# Fitting a nanobody to an Uhrbacteria S23 ribosomal protein

The S23 ribosomal protein of Candidatus Uhrbacteria poses a mixed chemical problem. A loop near its N-terminus offers backbone groups, prolines and a phenylalanine, while the neighbouring helices set greasy side chains among acidic and basic ones. A binder has to cover nonpolar surface without leaving the adjacent charges stripped of water and unpaired.

Target sequence: MTQLSNASFSAPPQDSELSILLDIKDSYLLWHSFLIHLPRLSRYTLGAKIDNLFTEILELALTAKFTRREEKKIFLETLSRKLDQLKFFITLLWEVKGIDAGKHGQISEKLGTIGRRLGGWIQNISKQLQ

Starting nanobody: QVQLQESGGGLVQAGGSLRLSCAASGRTSSLLSMGWFRQAPGTEREFVAAIRILSEFIYYADSVKGRFTISIDKAKNTVYLQMNSLKPEDTAVYYCAATKSDSWSEDSVYWGQGTQVTVSS

Structure prediction before any mutation:
Amino acid sequence: MTQLSNASFSAPPQDSELSILLDIKDSYLLWHSFLIHLPRLSRYTLGAKIDNLFTEILELALTAKFTRREEKKIFLETLSRKLDQLKFFITLLWEVKGIDAGKHGQISEKLGTIGRRLGGWIQNISKQLQ
Amino acid sequence: QVQLQESGGGLVQAGGSLRLSCAASGRTSSLLSMGWFRQAPGTEREFVAAIRILSEFIYYADSVKGRFTISIDKAKNTVYLQMNSLKPEDTAVYYCAATKSDSWSEDSVYWGQGTQVTVSS
């Protein structure tokens, strides 16, 4: 199989705000597949907390998408803070053996990507408001 | 490494239908999306359809909306392209593609070898 470096092709349509929203949604779907197999001790405690943070993050991303540009930053900064909390609790779940290292790695990689894209979104809005 | 195996190409009359399949194998767990591109002689390889594997969110090129349907069997890591109401301008080599990146950058895209679709008038 040949990977076409620098080959000319038309790419799928891109919408950066939609892409971040889909990344968060994909991350939740992956998380949900872990949640249904969590030990009972973790499922209704730490698992529930993580699930709430995920849905709050998704809610904030939706709100930011449909909010005026000058008002988006507040929602995105709140999202960023909750994303950091989510990363912390995902790691804590791994430390108490609620998920294995493979699962932890998969979800952490996705959350890292979201963080980098979110940082870019916040920076872009900050430049436009100057 | 990801390997893509396409099937289902062929010759069909205008107005007809054809179904393409693409099975992904190898290190597929990091893939974000799979899809289809096509290339007619003397043209740039152009996007046709793509699907995000987890959410099954779908993108179509404007030229195929309403005629083509992409779907996925996650258990088999296999994507399908149902092509209906085919036109002579749909004649091309169809390439399966898979990517780890929403940007579809060249270093993140895996390609199949292609399958010929020929639509006669």

All structures and binding effects described here are computed rather than measured. Residues are numbered sequentially along each chain, without an antibody numbering scheme.

At the outset, binder framework residues F37, E44, R45, F47 and W111 hold the target loop from S8 to P13. CDR2 lies along the target helix bearing L22, D23 and D26, and CDR3 reaches scattered target residues from L4 to S19. Each step modifies the reference, meaning the best design so far, and is compared with it.

## 1. R52P

Binder R52, in CDR2, lies against target L22 and forms salt bridges with D23 and D26, close to the like charge of target R117. The R52P variant is expected to bind far less avidly than the reference. No reliable pose emerges. Proline cannot pair with the aspartates, and its ring may also distort the loop.

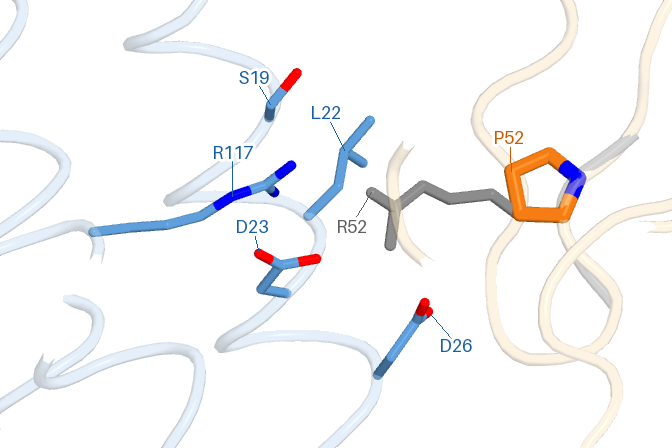
R52P overlaid on the reference pose, with the old side chain gray, the new one orange, and target residues including L22, D23 and D26 blue. Each close-up shows one of several predicted models, with close polar atoms joined by dashes; the discussion ignores those that don't recur across predictions.

## 2. S55R

Binder S55, also in CDR2, touches target K25 and hydrogen-bonds to D26 through both side chain and backbone. All told, the S55R variant is predicted to bind much more weakly. Its placement is uncertain, but a long cation probably fits poorly where a small hydroxyl sits beside a target lysine.

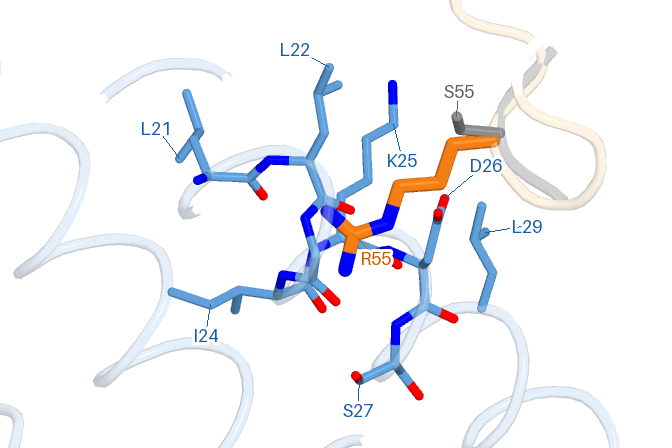
S55R overlaid on the reference pose, near target L22, K25, D26 and L29.

## 3. R52G+L54M+S55R

Binder R52, L54 and S55 all converge on target D26, by ion pairing, packing and hydrogen bonding respectively. The model predicts severely impaired binding for this combination. It yields no dependable structure. Dismantling the polar contacts around that aspartate is a plausible cause, and the effect of L54M cannot be separated.

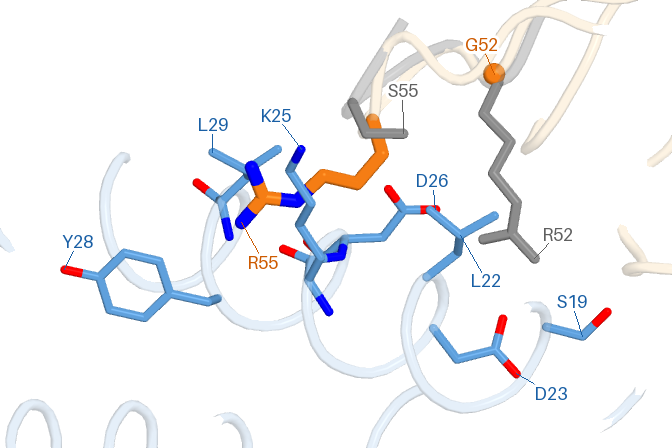
S55R and R52G on the reference pose, beside target D23, K25 and D26.

## 4. R52D+S55I+Y59T

Binder R52 and S55 engage the target's acidic patch at D23 and D26, while binder Y59 only grazes target P13 and L22. With these substitutions, interaction is expected to be strongly disfavoured. The binding geometry is unresolved. Binder D52 would presumably repel the target aspartates, and isoleucine has no hydroxyl to offer them.

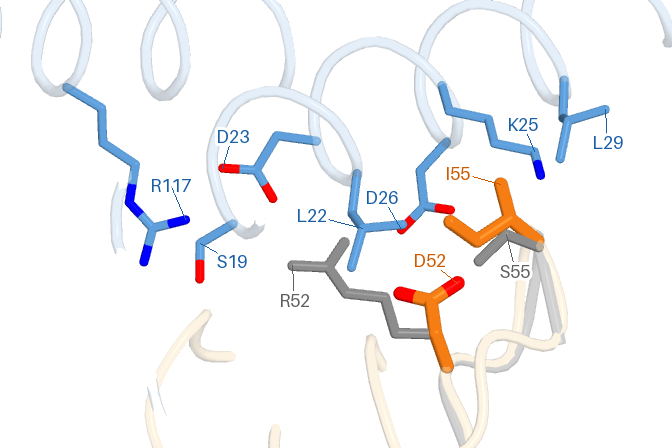
R52D and S55I on the reference pose, facing target L22, D23, K25 and D26.

## 5. R52K+S55D+Y110F

The same CDR2 partners of target D26 change along with binder Y110, a CDR3 residue with no lasting contact. When this set is introduced, modelled binding is greatly weakened. No clear pose results. Lysine keeps the charge but lacks arginine's broad hydrogen-bonding face, and binder D55 would put an acid beside target D26. Either could be responsible.

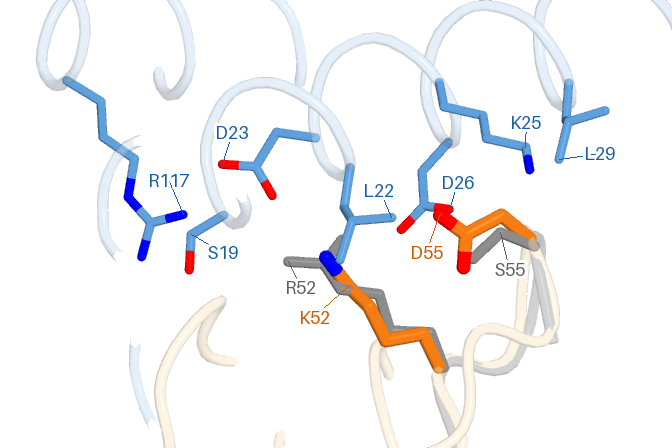
S55D and R52K on the reference pose, with target D23, K25 and D26.

## 6. F57N+V109H+Y110W

Binder F57 in CDR2 covers target L18 and L22, whereas binder V109 and Y110 make no steady contact. This variant is predicted to bind much less avidly than the reference. It cannot be placed with confidence. Losing an aromatic cover for the leucines is the simplest explanation, although the CDR3 substitutions may contribute.

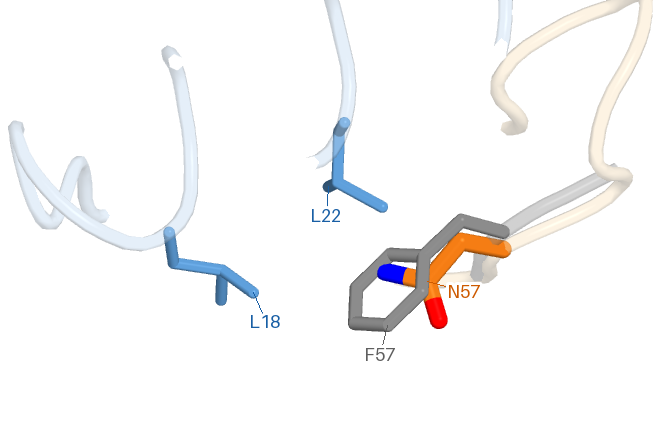
F57N beside target L18 and L22.

## 7. R52L+S103F+W104Y

Binder R52 pairs with the target aspartates. In CDR3, the backbone of S103 bonds to target Q14, and W104 rests on target P12. Overall, the variant is computed to bind far more weakly. Its contacts are undetermined. Leucine might still meet target L22 but cannot replace the salt bridges, which may account for part of the loss.

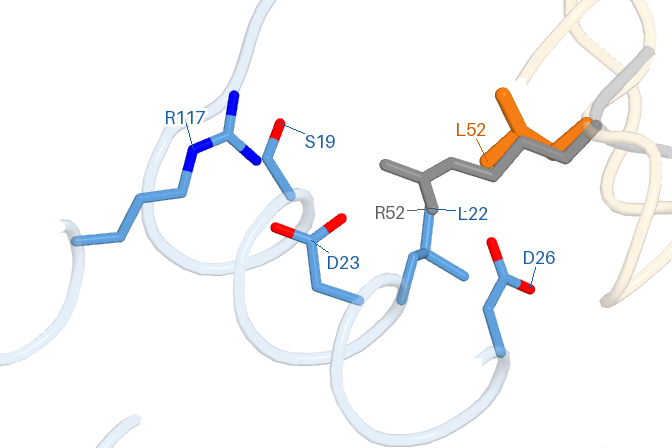
R52L on the reference pose, near target L22, D23, D26 and R117.

## 8. D102F

Binder D102, in CDR3, hydrogen-bonds to target S19. Model output for D102F predicts improved binding, and the variant becomes the reference.

The new ring lies against target D23, K110, T113 and I114, spanning helical segments far apart in sequence. Binder L32 now meets target K110, and binder L54 reaches target L29 and L30, although a backbone hydrogen bond between binder F47 and target S10 is lost. Phenylalanine probably buries the nonpolar parts of this mixed surface while removing a negative charge from the vicinity of the target aspartates.

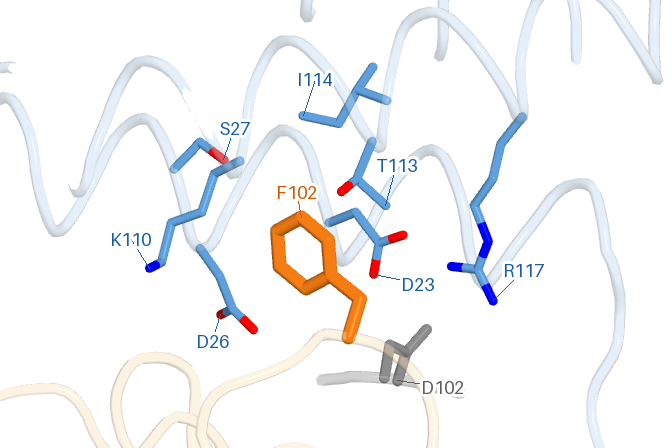
D102F in the new pose, among target D23, K110, T113 and I114.

## 9. S30Y+R52L+F102E

Binder S30, in CDR1, brushes target Q106, while binder R52 holds the acidic patch and F102 spans the helices. Interaction is predicted to be heavily disfavoured in this variant. No trustworthy pose is found. The salt bridges and the aromatic packing are presumably lost together, so little can be inferred about S30Y.

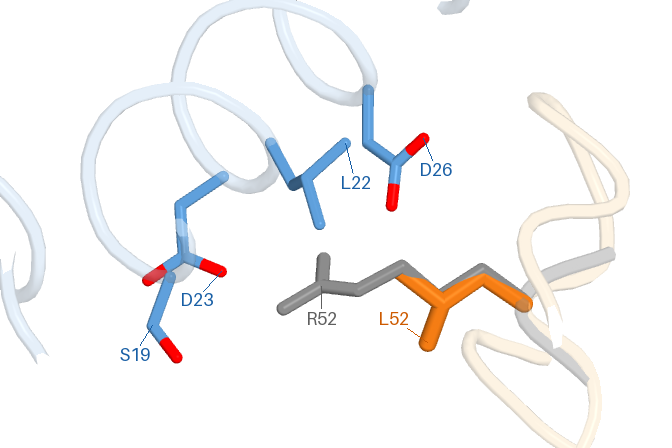
R52L on the reference pose, with target S19, L22, D23 and D26.

## 10. R52E+F102N+D107N

Binder R52 and F102 both contact target D23, and binder D107 in CDR3 skims target L4. When these substitutions enter the reference, predicted binding is sharply weakened.

The nanobody shifts. Its E52 pairs with target R117, while its N102 hydrogen-bonds to target S16 and E17 and touches W121. Framework contacts with target F9 and S10 are lost. The new polar contacts apparently cannot compensate for the arrangement they displace.

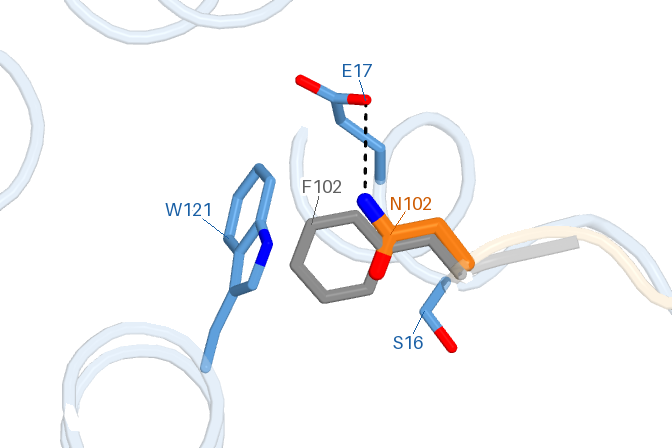
F102N in the new pose, near target S16, E17 and W121.

## 11. L32S+K100L+S101N

Binder L32 in CDR1 leans on target K110. In CDR3, K100 scarcely reaches that lysine and S101 has no regular partner. This variant is predicted to bind more avidly than the reference, and it takes over that role.

Binder N101 hydrogen-bonds to target E109 and K110 and, through its backbone, to T113. Binder F102 adds packing against target D26 and a backbone bond to R117, while binder S32 and L100 make no steady contact. An amide both donates and accepts hydrogen bonds, which suits adjacent opposite charges, but this step does not isolate its contribution.

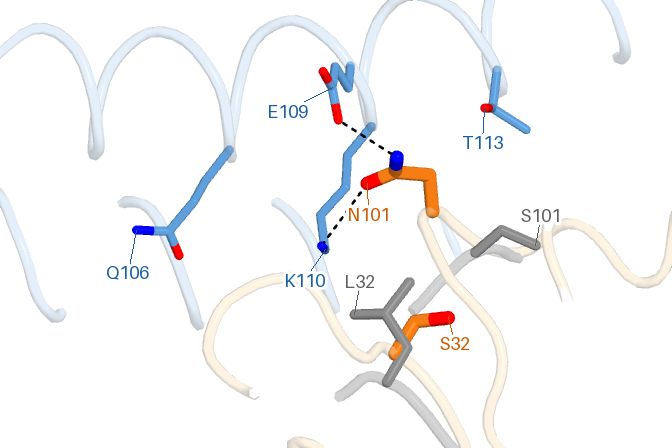
S101N and L32S with target Q106, E109, K110 and T113.

## 12. S29F+N101T+F102D

Binder S29 in CDR1 grazes target Q106, binder N101 bonds to target E109, K110 and T113, and binder F102 sits between the helices. On balance, the variant is predicted to bind more weakly.

Binder F29 gains contact with target Q106, but binder T101 only brushes target E109. Binder D102 forms a salt bridge with target K110 while lying close to D23 and D26. Repulsion and lost contacts probably outweigh the gains.

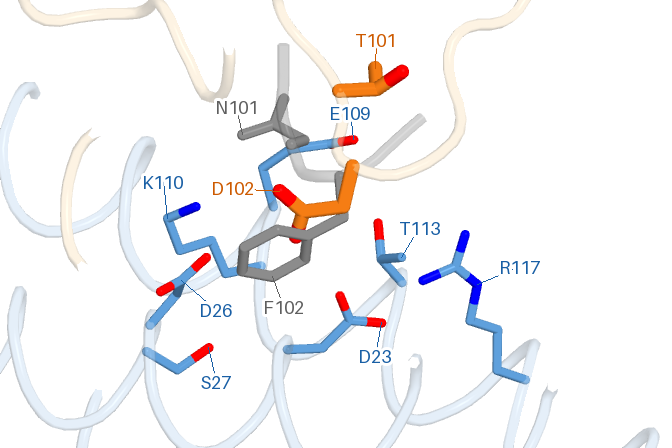
F102D and N101T near target D23, D26, E109 and K110.

## 13. S30G+S32N+F102G

The backbone of binder S30 now bonds to target K110, binder S32 is unengaged, and binder F102 packs across the helices. The model predicts impaired binding for this set.

Binder G30 loses its contact, N32 only skims the target aspartates, and G102 hardly reaches target R117. Glycine presumably leaves the ring's space unfilled, and it may loosen both loops.

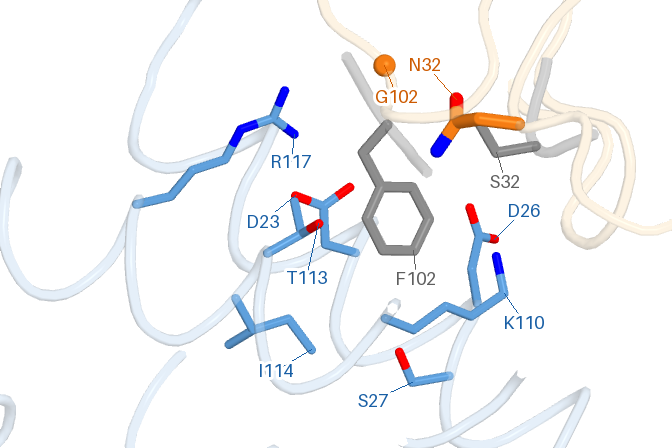
F102G and S32N among target D23, D26, K110 and R117.

## 14. S29A+S103E+D107E

Binder S29 lightly touches target Q106, and neither S103 nor D107 in CDR3 now has a steady partner. Under these substitutions, interaction is expected to be favoured, and all three pass into the reference.

Binder E103 lies against target T113 and forms a salt bridge with R116, while binder A29 and E107 remain peripheral. The new ion pair is the likeliest explanation, though S103E is not tested alone.

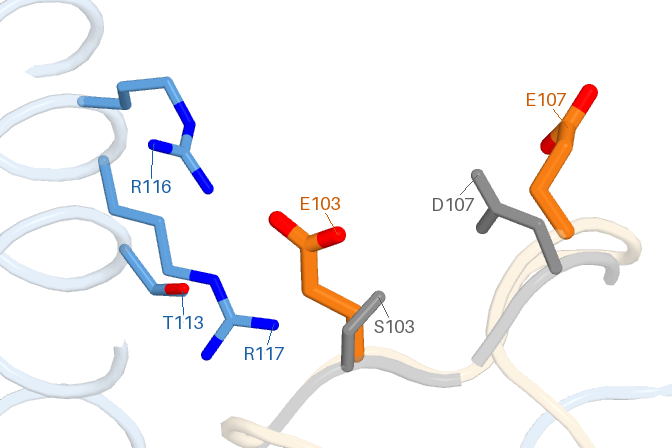
S103E and D107E with target T113, R116 and R117.

## 15. E103W

Binder E103 contacts target T113 and pairs with R116. When E103W is introduced into the reference, computed binding is greatly weakened.

The indole settles against target R117, but the salt bridge disappears, as do the hydrogen bonds from binder N101 to target E109 and K110. This basic patch seems to prefer a complementary charge to aromatic bulk, which may also unsettle the surrounding loop.

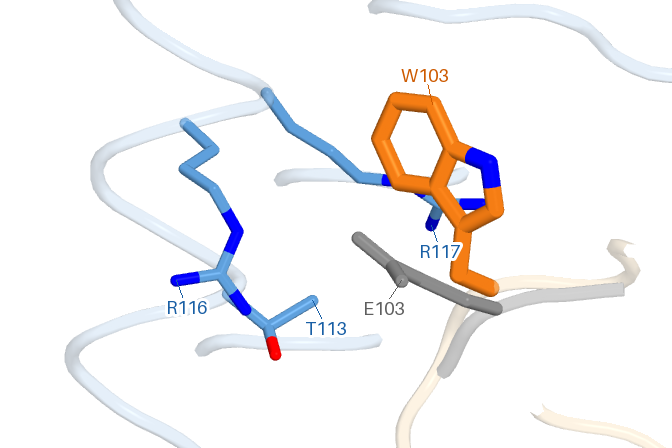
E103W beside target T113, R116 and R117.

## 16. A29F+N101D+F102D

Binder A29 grazes target Q106, while binder N101 and F102 engage the target surface around E109, K110 and T113. The variant is expected to bind far less avidly than the reference.

The pose moves. Binder F29 stays marginal, D101 has no stable partner, and D102 makes a backbone bond to target Q14 while lying near target D23 and D26. Adjacent carboxylates are probably ill suited to a surface carrying acids of its own.

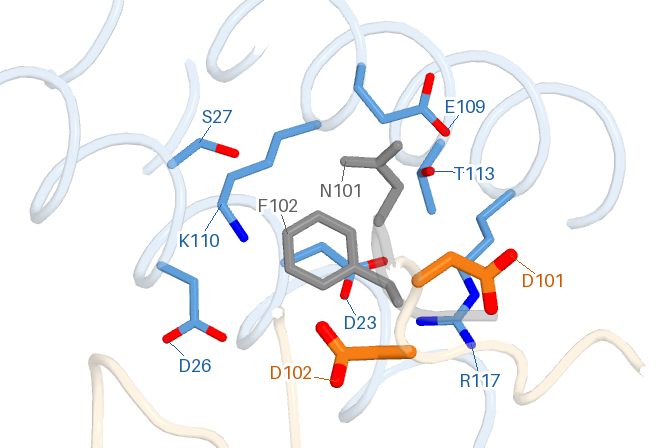
F102D and N101D with target D23, D26, E109, K110 and T113.

## 17. L31V+S55N+V109T

Binder L31 and V109 make glancing contact with target K110 and F9 respectively, and binder S55 hydrogen-bonds to target D26. All told, modelled binding is much weaker. No convincing pose emerges. Even polar asparagine may be unable to reproduce serine's close fit, although the other substitutions could share the blame.

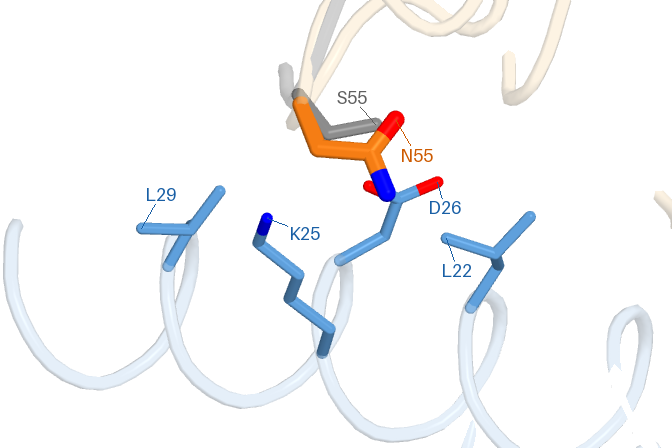
S55N on the reference pose, near target L22, K25, D26 and L29.

## 18. S30N+L54F+F57G

Binder S30 bonds to target K110 through its backbone, binder L54 meets target D26, L29 and L30, and binder F57 covers target L22. Model output for this combination predicts severely impaired binding.

Binder N30 adds contacts with target Q106 and E109, and binder F54 keeps the leucine's partners while reaching target K110. These gains do not explain the result. Binder G57 loses contact, however, so uncovering target L22 is a plausible cause, consistent with step 6.

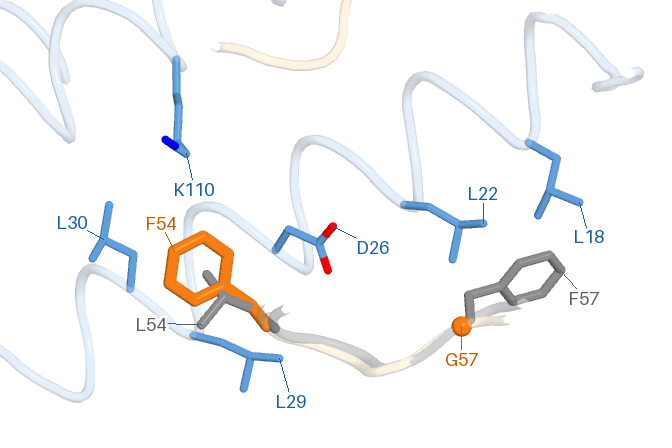
L54F and F57G with target L18, L22, D26, L29 and L30.

## What the target asks of a binder

The best design is the reference from step 14, carrying S29A+L32S+K100L+S101N+D102F+S103E+D107E. It is predicted to bind far better than the starting nanobody, with a confidently modelled interface.

Final sequence: QVQLQESGGGLVQAGGSLRLSCAASGRTASLSSMGWFRQAPGTEREFVAAIRILSEFIYYADSVKGRFTISIDKAKNTVYLQMNSLKPEDTAVYYCAATLNFEWSEESVYWGQGTQVTVSS

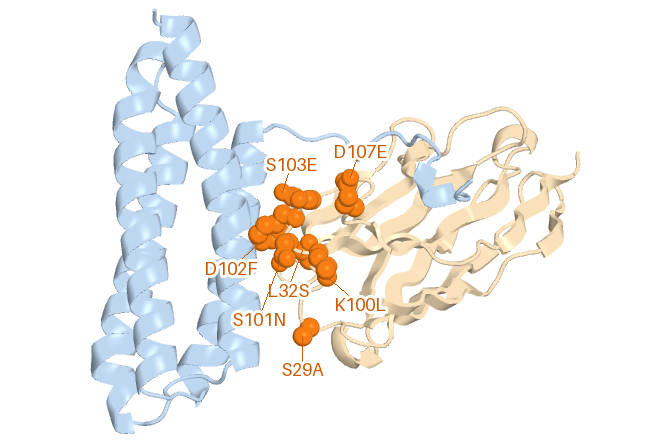
The final complex, with the target pale blue, the binder pale orange, and side chains that differ from the start as orange spheres.

In CDR2, the predictions favour arginine at 52 against target D23 and D26, a small hydroxyl at 55 for target D26, and an aromatic ring at 57 over target L22. Binder L54 supplies packing against target L29 and L30. The framework hold on the target's N-terminal loop persists, though no substitution probes it.

In CDR3, they favour a neutral amide at 101 beside target E109 and K110, phenylalanine at 102 between the helices, and glutamate at 103 facing target R116. Single substitutions support the preferences at binder positions 52, 55, 102 and 103, while the others are inferred from combinations.

The predictions argue against removing binder R52, enlarging S55, stripping the rings from 57 or 102, placing acids beside the target aspartates, and putting a bulky aromatic at 103.